How does an antibody grip a surface where flexible, positively charged arginine and lysine side chains lie among acidic and aromatic groups? A charged partner can form a salt bridge there, but it must give up bound water and tolerate its neighbors. This is the problem posed by a DUF1508 domain-containing protein from Actinomycetes.

Target sequence: MSVQVSCSGMIDPVDAINKSNVQSAVVEGRTLELRQGDVGGVQHAWARLSDAHDGDVVWLEISGDGGKTWIKCDRRTIRAGRRNYTDAQRTVNDAQVCMRAVAQLGDSRYQTAAWC

Starting antibody Fv: VH: QVQLVESGGGLVQPGGSLRLSCAASGFIIRYSDMSWVRQAPGKGLEWVSAIESGGGDTYYADSVKGRFTISRDNSKNTLYLQMNSLRAEDTAVYYCARESQYISDSFPLEVWGQGTLVTVSS VL: QSALTQPASVSGSPGQSITISCTGTSSGGINYNYISWYQQHPGKAPKLMIYGASSRPSGVSNRFSGSKSGNTASLTISGLQAGDEADYYCSSSSIRELSYVFGTGTKVEIK

Co-folded model of the target and the binder:
Amino acid sequence: MSVQVSCSGMIDPVDAINKSNVQSAVVEGRTLELRQGDVGGVQHAWARLSDAHDGDVVWLEISGDGGKTWIKCDRRTIRAGRRNYTDAQRTVNDAQVCMRAVAQLGDSRYQTAAWC
Amino acid sequence: QVQLVESGGGLVQPGGSLRLSCAASGFIIRYSDMSWVRQAPGKGLEWVSAIESGGGDTYYADSVKGRFTISRDNSKNTLYLQMNSLRAEDTAVYYCARESQYISDSFPLEVWGQGTLVTVSS
Amino acid sequence: QSALTQPASVSGSPGQSITISCTGTSSGGINYNYISWYQQHPGKAPKLMIYGASSRPSGVSNRFSGSKSGNTASLTISGLQAGDEADYYCSSSSIRELSYVFGTGTKVEIK
């Protein structure tokens, strides 16, 4: 009753259009965002950490069992002059496939609500 | 079957250089956070270096900073450790290890290779 | 001077329970929520036994259990068997810096 999920096939969403936040949370002065947008006519989602500090960590989490278990995809440490967002994964029109954005700020971990 | 196989260990003189390889099979190294861990003869485990899956940032124990370089070649599905300016205290079995991708309160080193011995001696 | 101190050895009789402690200092920024335990037989690679202080990976016997209190994490082995004779290491990870600290190691002996 679960869908197999993986980090394979993720792409840079730099050229995504119709972008918006589908989930967000303000955490320790940063904004943790689950973004969506279209790349080549196909909806994708990715994680972004706005107002981040050097050394903050962001990744995308994907679930195939409705948010019971998650895999970590594309963990990135944020540095000056580099991306504050992950590669993007194709969304799936299936309630079992969920995504969320996750950040590690020092010793504390934060996440958005799941988006299925 | 997920597997890691280290190679490239051997005998080297102090001040010398050596490159270790870790061939991965059963998973794609590009999307894995990977580490090197060493163990001197009769001693405990010591973390050496890690490479981040996204962006490729690298991290080092203070004992090896400036001398060792972790890298990967995604087309060969292989992790490397370039060791320069070797010292006697670098003598150890070197393991590569993969961090668990599955979410928990920690991200332990889940998959380990069998190790390759590096001996630094005159 | 390791940030995680373990006893050098612990012994027990077959069928008994033993506990291995892993104690951190108050300095050094160690997050005890990220404690893992590894088993290592002589000449072999370490094997993950416990993560997240108390969780078992698939395929690890329920004779192995982990706990934490204050600055101390503990690994308990119940129903001690000859195959449990090995070295055991606790470890703390830093997700932010993608780094690990290993404890000093404990040799488990069966008498």

Nothing here comes from a binding experiment: every structure and outcome is computed. Binder residues carry H: for the heavy chain or L: for the light chain and are numbered sequentially along each, while target residues have no prefix. Each trial is compared with the baseline, the best design up to that point.

## Trial 1: CDR-H1 and the light chain

What happens when H:R30→Y, L:Y34→A and L:I95→G are made together? The design ranks far lower, and the baseline stays. In the baseline, H:R30 forms salt bridges with D74 and D87, while L:I95 packs against Q104 and hydrogen-bonds to R75 through its backbone. L:Y34 has no stable contact. The variant cannot be placed reliably, so lost charge pairing and lost packing are only plausible causes.

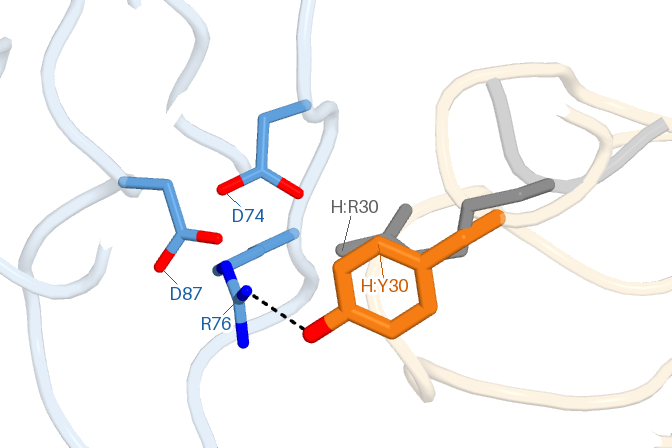
H:R30→Y near D74, R76 and D87, with the old side chain in gray, the new in orange and target residues in blue. Dashes in these pictures mark polar contacts in a single prediction; only those that persist from model to model count as bonds in the text.

## Trial 2: Two acids become amides

How do H:E52→Q, H:D57→N, H:F107→L and L:N31→G fare? Predicted binding is greatly reduced, and the set is discarded. Amides cannot keep the salt bridges from H:E52 to R75 or from H:D57 to R79 and R82. Leucine also shrinks the side chain lying against W59, K72 and R109, whereas L:N31 only grazed D107. No trustworthy complex emerges, and no single mutation can be blamed.

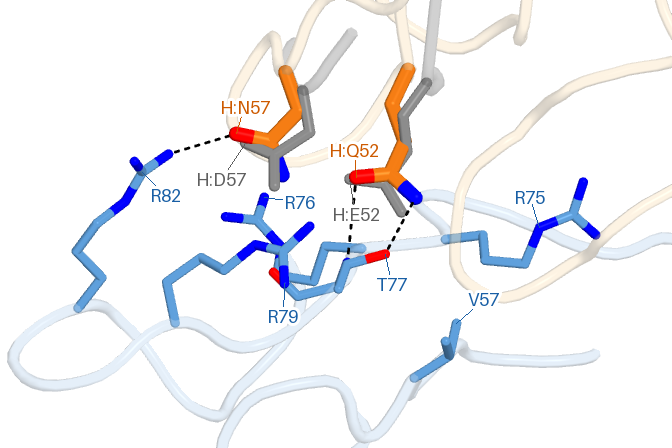
H:E52→Q and H:D57→N beside R75, R76, T77, R79 and R82.

## Trial 3: Aspartate to asparagine

What does H:D33→N do alone? It is disfavored by the calculation and is not kept. The aspartate forms a salt bridge with K72, but asparagine only brushes R75. CDR-H3 also shifts, trading contacts with E61 and W70 for backbone hydrogen bonds to K72. Since the two side chains are nearly the same shape, the negative charge is probably what matters.

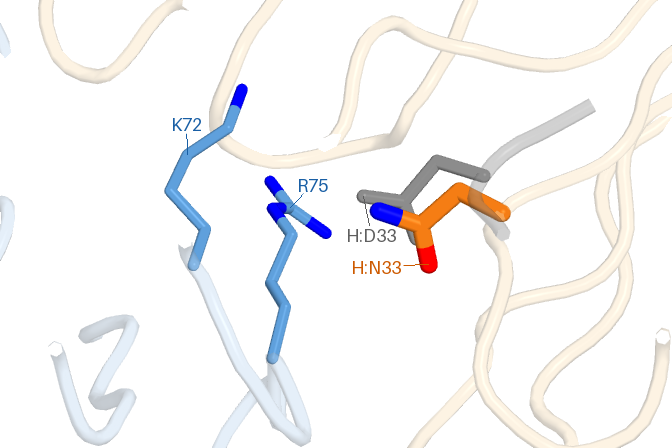
H:D33→N with K72 and R75.

## Trial 4: An added methyl group

How does H:S104→T, in CDR-H3, compare? It is expected to be a stronger binder and becomes the baseline. Threonine keeps the backbone hydrogen bond to R109 and adds packing against E61, while neighboring H:I103 lets go of E61 and W70. The extra methyl group plausibly fills space that serine left open.

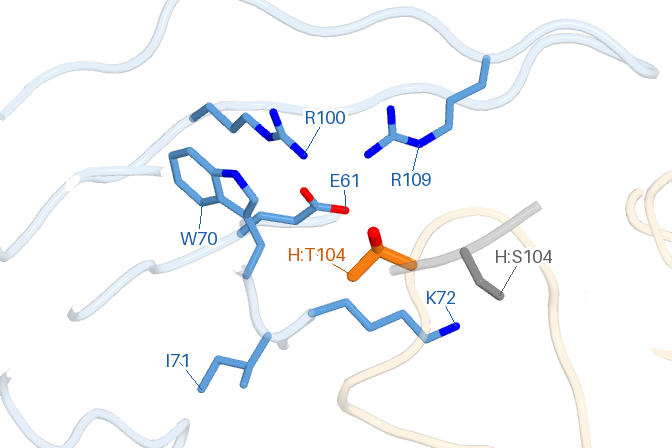
H:S104→T near E61, W70, K72 and R109, with the old binder laid onto the new pose.

## Trial 5: CDR-H1 and CDR-H2

What follows from H:R30→Y, H:S53→K and H:G54→N? The calculation strongly disfavors them, leaving the baseline in place. H:S53 and H:G54 both hydrogen-bond to the backbone of R75, a close approach that larger residues may obstruct. The set also brings a lysine toward an arginine-rich stretch and removes the arginine paired with D74 and D87. These explanations are tentative, as the variant has no dependable pose.

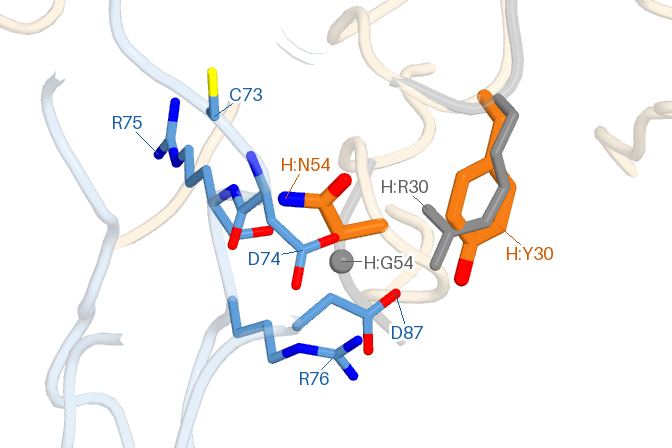
H:G54→N and H:R30→Y near D74, R75, R76 and D87, with the variant laid onto the earlier design's pose.

## Trial 6: A ring in CDR-H3

What is the effect of H:Y102→T? Predicted binding is improved, and the mutation is carried forward. Tyrosine packed against I71, whereas threonine only skims W70 and I71. The contacts do not explain the gain, though they show that the design can do without this ring.

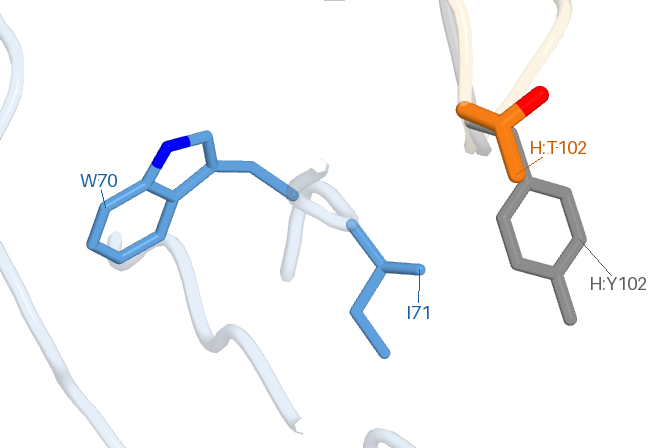
H:Y102→T next to W70 and I71.

## Trial 7: All three heavy-chain loops

Where do H:I28→T, H:E52→Q and H:S106→H leave the design? It ranks higher, and all three join the baseline. H:T28 turns a glancing contact with S8 into a hydrogen bond. H:Q52 keeps the packing along R75, R76 and T77 and the hydrogen bonds to T77, and H:H106 retains a backbone bond to K72.

Elsewhere, H:D33 gains a salt bridge with R75, H:Y31 packs on D87 and the H:G55 backbone bonds to R82, although H:T104 loses its bond to R109. The credit belongs to the set as a whole.

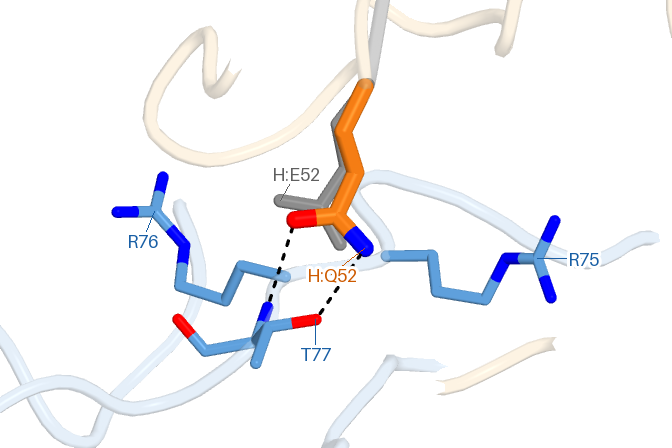
H:E52→Q alongside R75, R76 and T77.

## Trial 8: Mutations in both chains

What comes of H:S32→A, H:F107→L, L:Y32→F and L:N33→K? The calculation favors this set, making it the new baseline. H:L107 still packs on R75 but gives up W59. L:K33 lightly touches D107, and neither H:A32 nor L:F32 has a lasting target contact.

Around them, H:T104 packs on K72 and regains its bond to R109, and the L:I95 backbone bonds to R75, while H:Q52 loses some contact with T77. The benefit may come from how the loops settle, but no mutation is isolated.

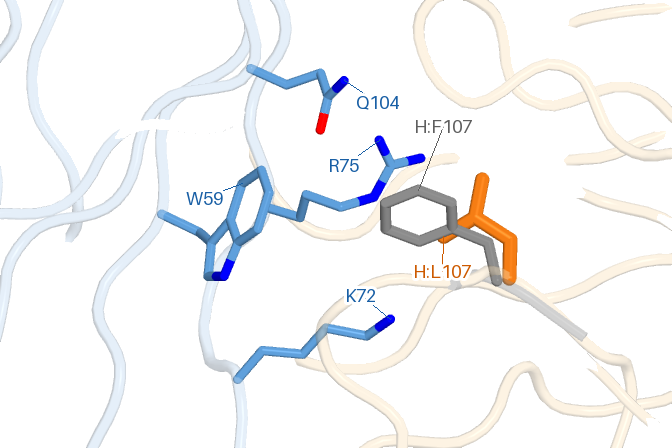
H:F107→L among W59, K72, R75 and Q104.

## Trial 9: Amide to acid

What if H:Q52→E restores the original glutamate? The result is expected to be a weaker binder, so glutamine stays. Glutamate forms a salt bridge with R75 and adds contacts to T77, but H:D33 loses its own bridge to R75 and H:S100 loses a backbone bond to K72. The two acids may compete for one arginine. A residue can gain contacts while the design as a whole loses ground.

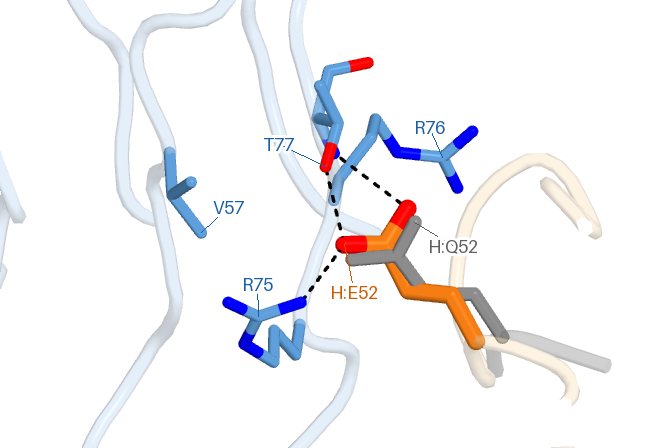
H:Q52→E with V57, R75, R76 and T77.

## Trial 10: Three hydroxyl side chains

How does the design respond to H:R30→Y, H:D33→T and H:G55→S? It ranks much lower, and none is retained. H:Y30 and H:T33 make only faint contacts where salt bridges once reached D74, D87 and R75. The backbone bonds from H:G55 to R82 and from H:G54 to R75 also disappear. Hydroxyl groups seem poor substitutes for these charges, though the serine could contribute to the loss.

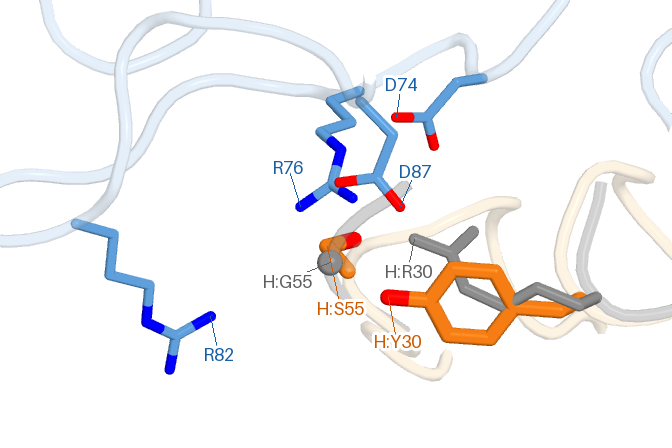
H:R30→Y and H:G55→S near D74, R76, R82 and D87.

## Trial 11: CDR-H2 and CDR-L3

What results from H:S53→H, H:G55→L, H:D57→K and L:L98→I? Predicted binding falls sharply, and the baseline holds. Lysine replaces the acid paired with R79 and R82, inviting repulsion. Histidine and leucine add bulk where H:S53 and H:G55 bond to R75 and R82, while L:L98 had little contact to lose. Charge and crowding are reasonable suspects, but the modelled complex is too uncertain to confirm either.

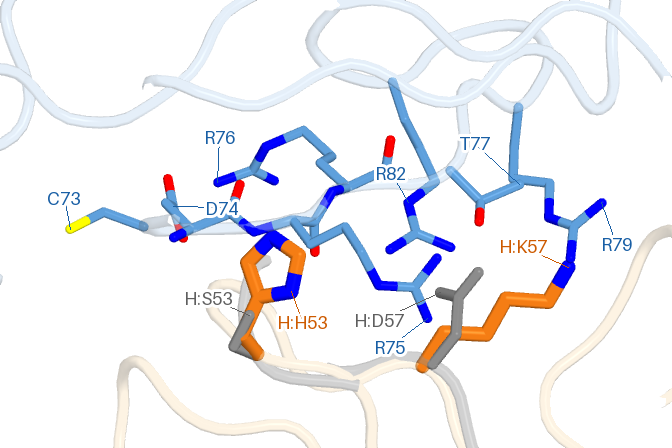
H:S53→H and H:D57→K near R75, T77, R79 and R82, with the variant laid onto the earlier design's pose.

## Trial 12: Tyrosine to phenylalanine

Does L:Y34→F make a difference? Predicted binding is essentially unchanged, and the baseline keeps tyrosine. Either ring just grazes Q104 and D107, suggesting that the hydroxyl does little at this interface.

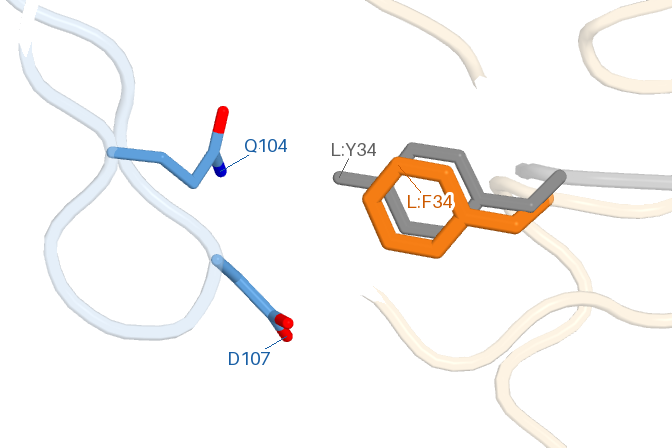
L:Y34→F beside Q104 and D107.

## Trial 13: Three loops across both chains

How do H:D57→G, H:D105→T, L:I95→L and L:L98→N perform? The design is expected to be a much weaker binder and is set aside. H:G57 cannot form the salt bridges with R79 and R82, and L:L95 keeps Q104 packing but loses the backbone bond to R75. New packing of H:T105 on R109 and a hydrogen bond from L:N98 to R75 apparently fail to compensate.

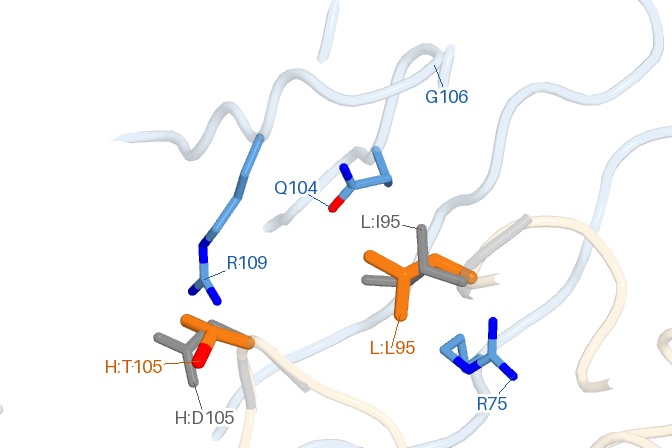
L:I95→L and H:D105→T with R75, Q104, G106 and R109.

## Trial 14: Polar groups of the heavy chain

What do H:Y31→F, H:Q52→I, H:D57→S and H:E99→D produce? This combination is heavily disfavored by the calculation and is dropped. H:F31 still packs on C7, M10 and D74, but lacks tyrosine's hydrogen bonds to D87 and the M10 backbone. H:I52 likewise packs on R75 and R76 without bonding to T77. H:S57 forfeits the bridges to R79 and R82, while H:D99 preserves the one to K72. The combined loss of polar contacts probably explains the drop.

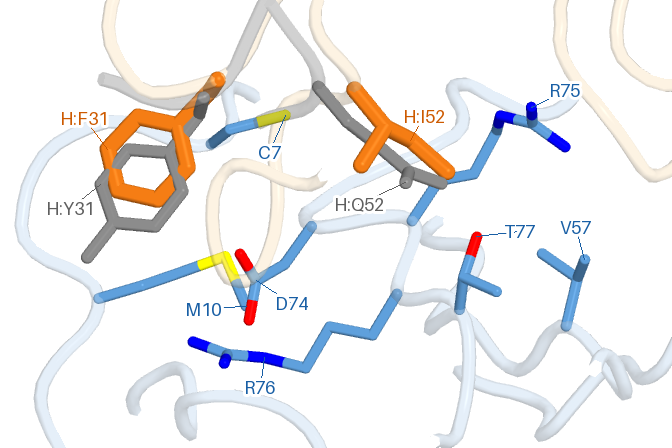
H:Y31→F and H:Q52→I near C7, M10, D74, R75, R76 and T77.

## Trial 15: A ring and three amides

Where does a design with H:Y31→F, H:S53→N, L:I95→Q and L:R96→N land? It ranks lower, so the baseline is unchanged. H:F31 again lacks the hydroxyl that bonds to M10 and D87. H:N53 loses the bond to the R75 backbone, L:Q95 no longer packs on Q104, and the H:D33 salt bridge goes too. Any of these could matter. L:N96 keeps its bond to T77, which uses the binder's backbone.

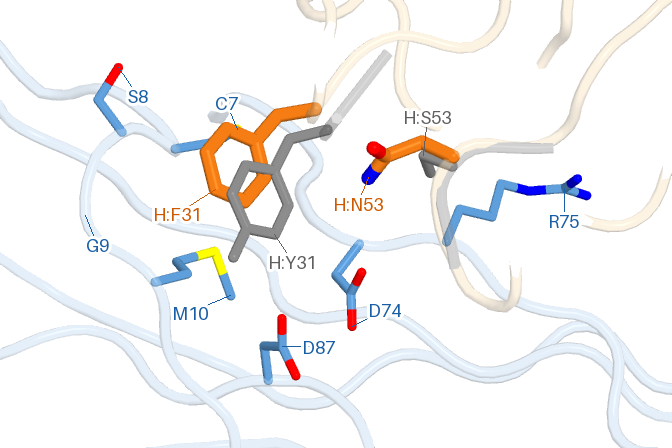
H:Y31→F and H:S53→N near C7, M10, D74, R75 and D87.

## Trial 16: Large side chains

What is the outcome of H:G54→R, H:T104→W and L:I95→W? Predicted binding is far weaker, and all three are left behind. H:T104 nestles among E61, W70, I71 and K72, H:G54 meets the R75 backbone, and L:I95 rests on Q104. Much larger residues may not fit these spots, although without a credible pose no particular clash can be identified.

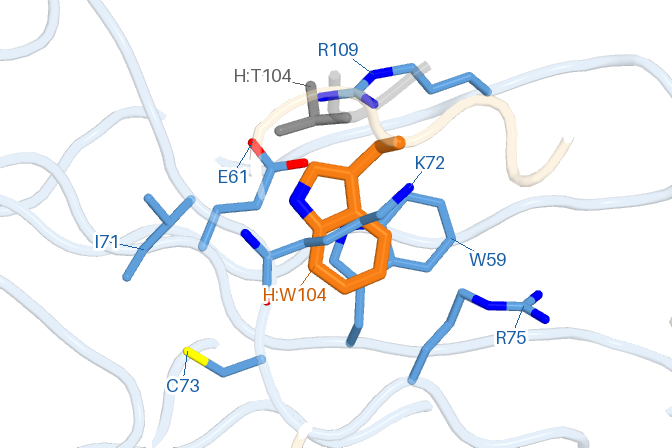
H:T104→W near W59, E61, I71, K72 and R109, with the variant laid onto the earlier design's pose.

## Trial 17: Leucine to phenylalanine

What does L:L98→F bring? The design ranks lower, and leucine remains. Both side chains have only slight contact with R75, but the surroundings change: H:L107 and L:I95 lose their contacts with that arginine, while H:E99 gains a salt bridge to it. The ring may disturb how the loops enclose R75, an indirect effect that its own contacts do not reveal.

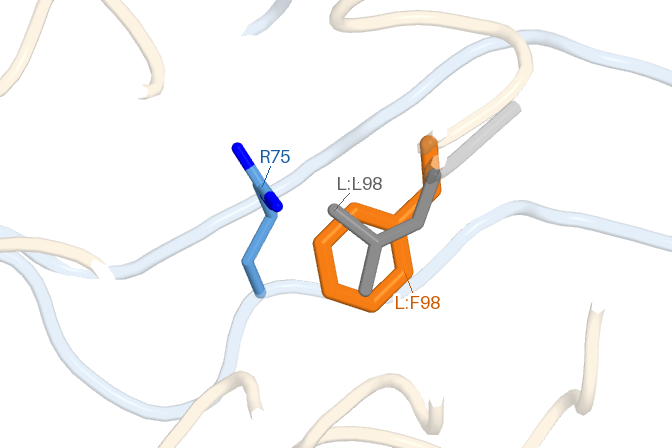
L:L98→F next to R75.

## What the target wants

The best design is the baseline from trial 8. It carries H:I28→T, H:S32→A, H:E52→Q, H:Y102→T, H:S104→T, H:S106→H, H:F107→L, L:Y32→F and L:N33→K. It ranks far higher than the starting antibody, and its interface is predicted with confidence.

Final design: VH: QVQLVESGGGLVQPGGSLRLSCAASGFTIRYADMSWVRQAPGKGLEWVSAIQSGGGDTYYADSVKGRFTISRDNSKNTLYLQMNSLRAEDTAVYYCARESQTITDHLPLEVWGQGTLVTVSS VL: QSALTQPASVSGSPGQSITISCTGTSSGGINFKYISWYQQHPGKAPKLMIYGASSRPSGVSNRFSGSKSGNTASLTISGLQAGDEADYYCSSSSIRELSYVFGTGTKVEIK

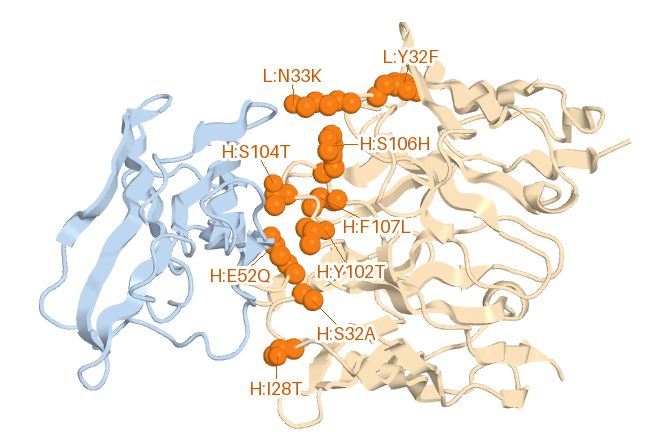
The whole final complex, with the target in pale blue, the binder in pale orange and the side chains that differ from the start as orange spheres.

The predictions favor charges placed opposite specific partners: H:D33 at R75, H:D57 at R79 and R82, H:E99 at K72, and H:R30 at D74 and D87. Of these, only H:D33 is tested alone. An acid is not always preferred near arginine, since neutral H:Q52 ranks above glutamate.

Much of the modelled interface uses backbone hydrogen bonds, from CDR-H3 to K72 and from CDR-H2 and CDR-L3 to R75, T77 and R82. The favored designs keep H:S53, H:G54 and H:G55 small, and use compact threonines at H:T102 and H:T104. H:Y31 supplies both a ring for packing and a hydroxyl for M10 and D87, while H:L107 and L:I95 provide aliphatic packing on R75 and Q104.

The calculations argue against neutralizing H:D33 or putting phenylalanine in place of L:L98. With less certainty, because the mutations come in groups, they also disfavor removing the charge of H:R30 or H:D57, stripping the hydroxyl from H:Y31, and adding bulk or positive charge to the tip of CDR-H2.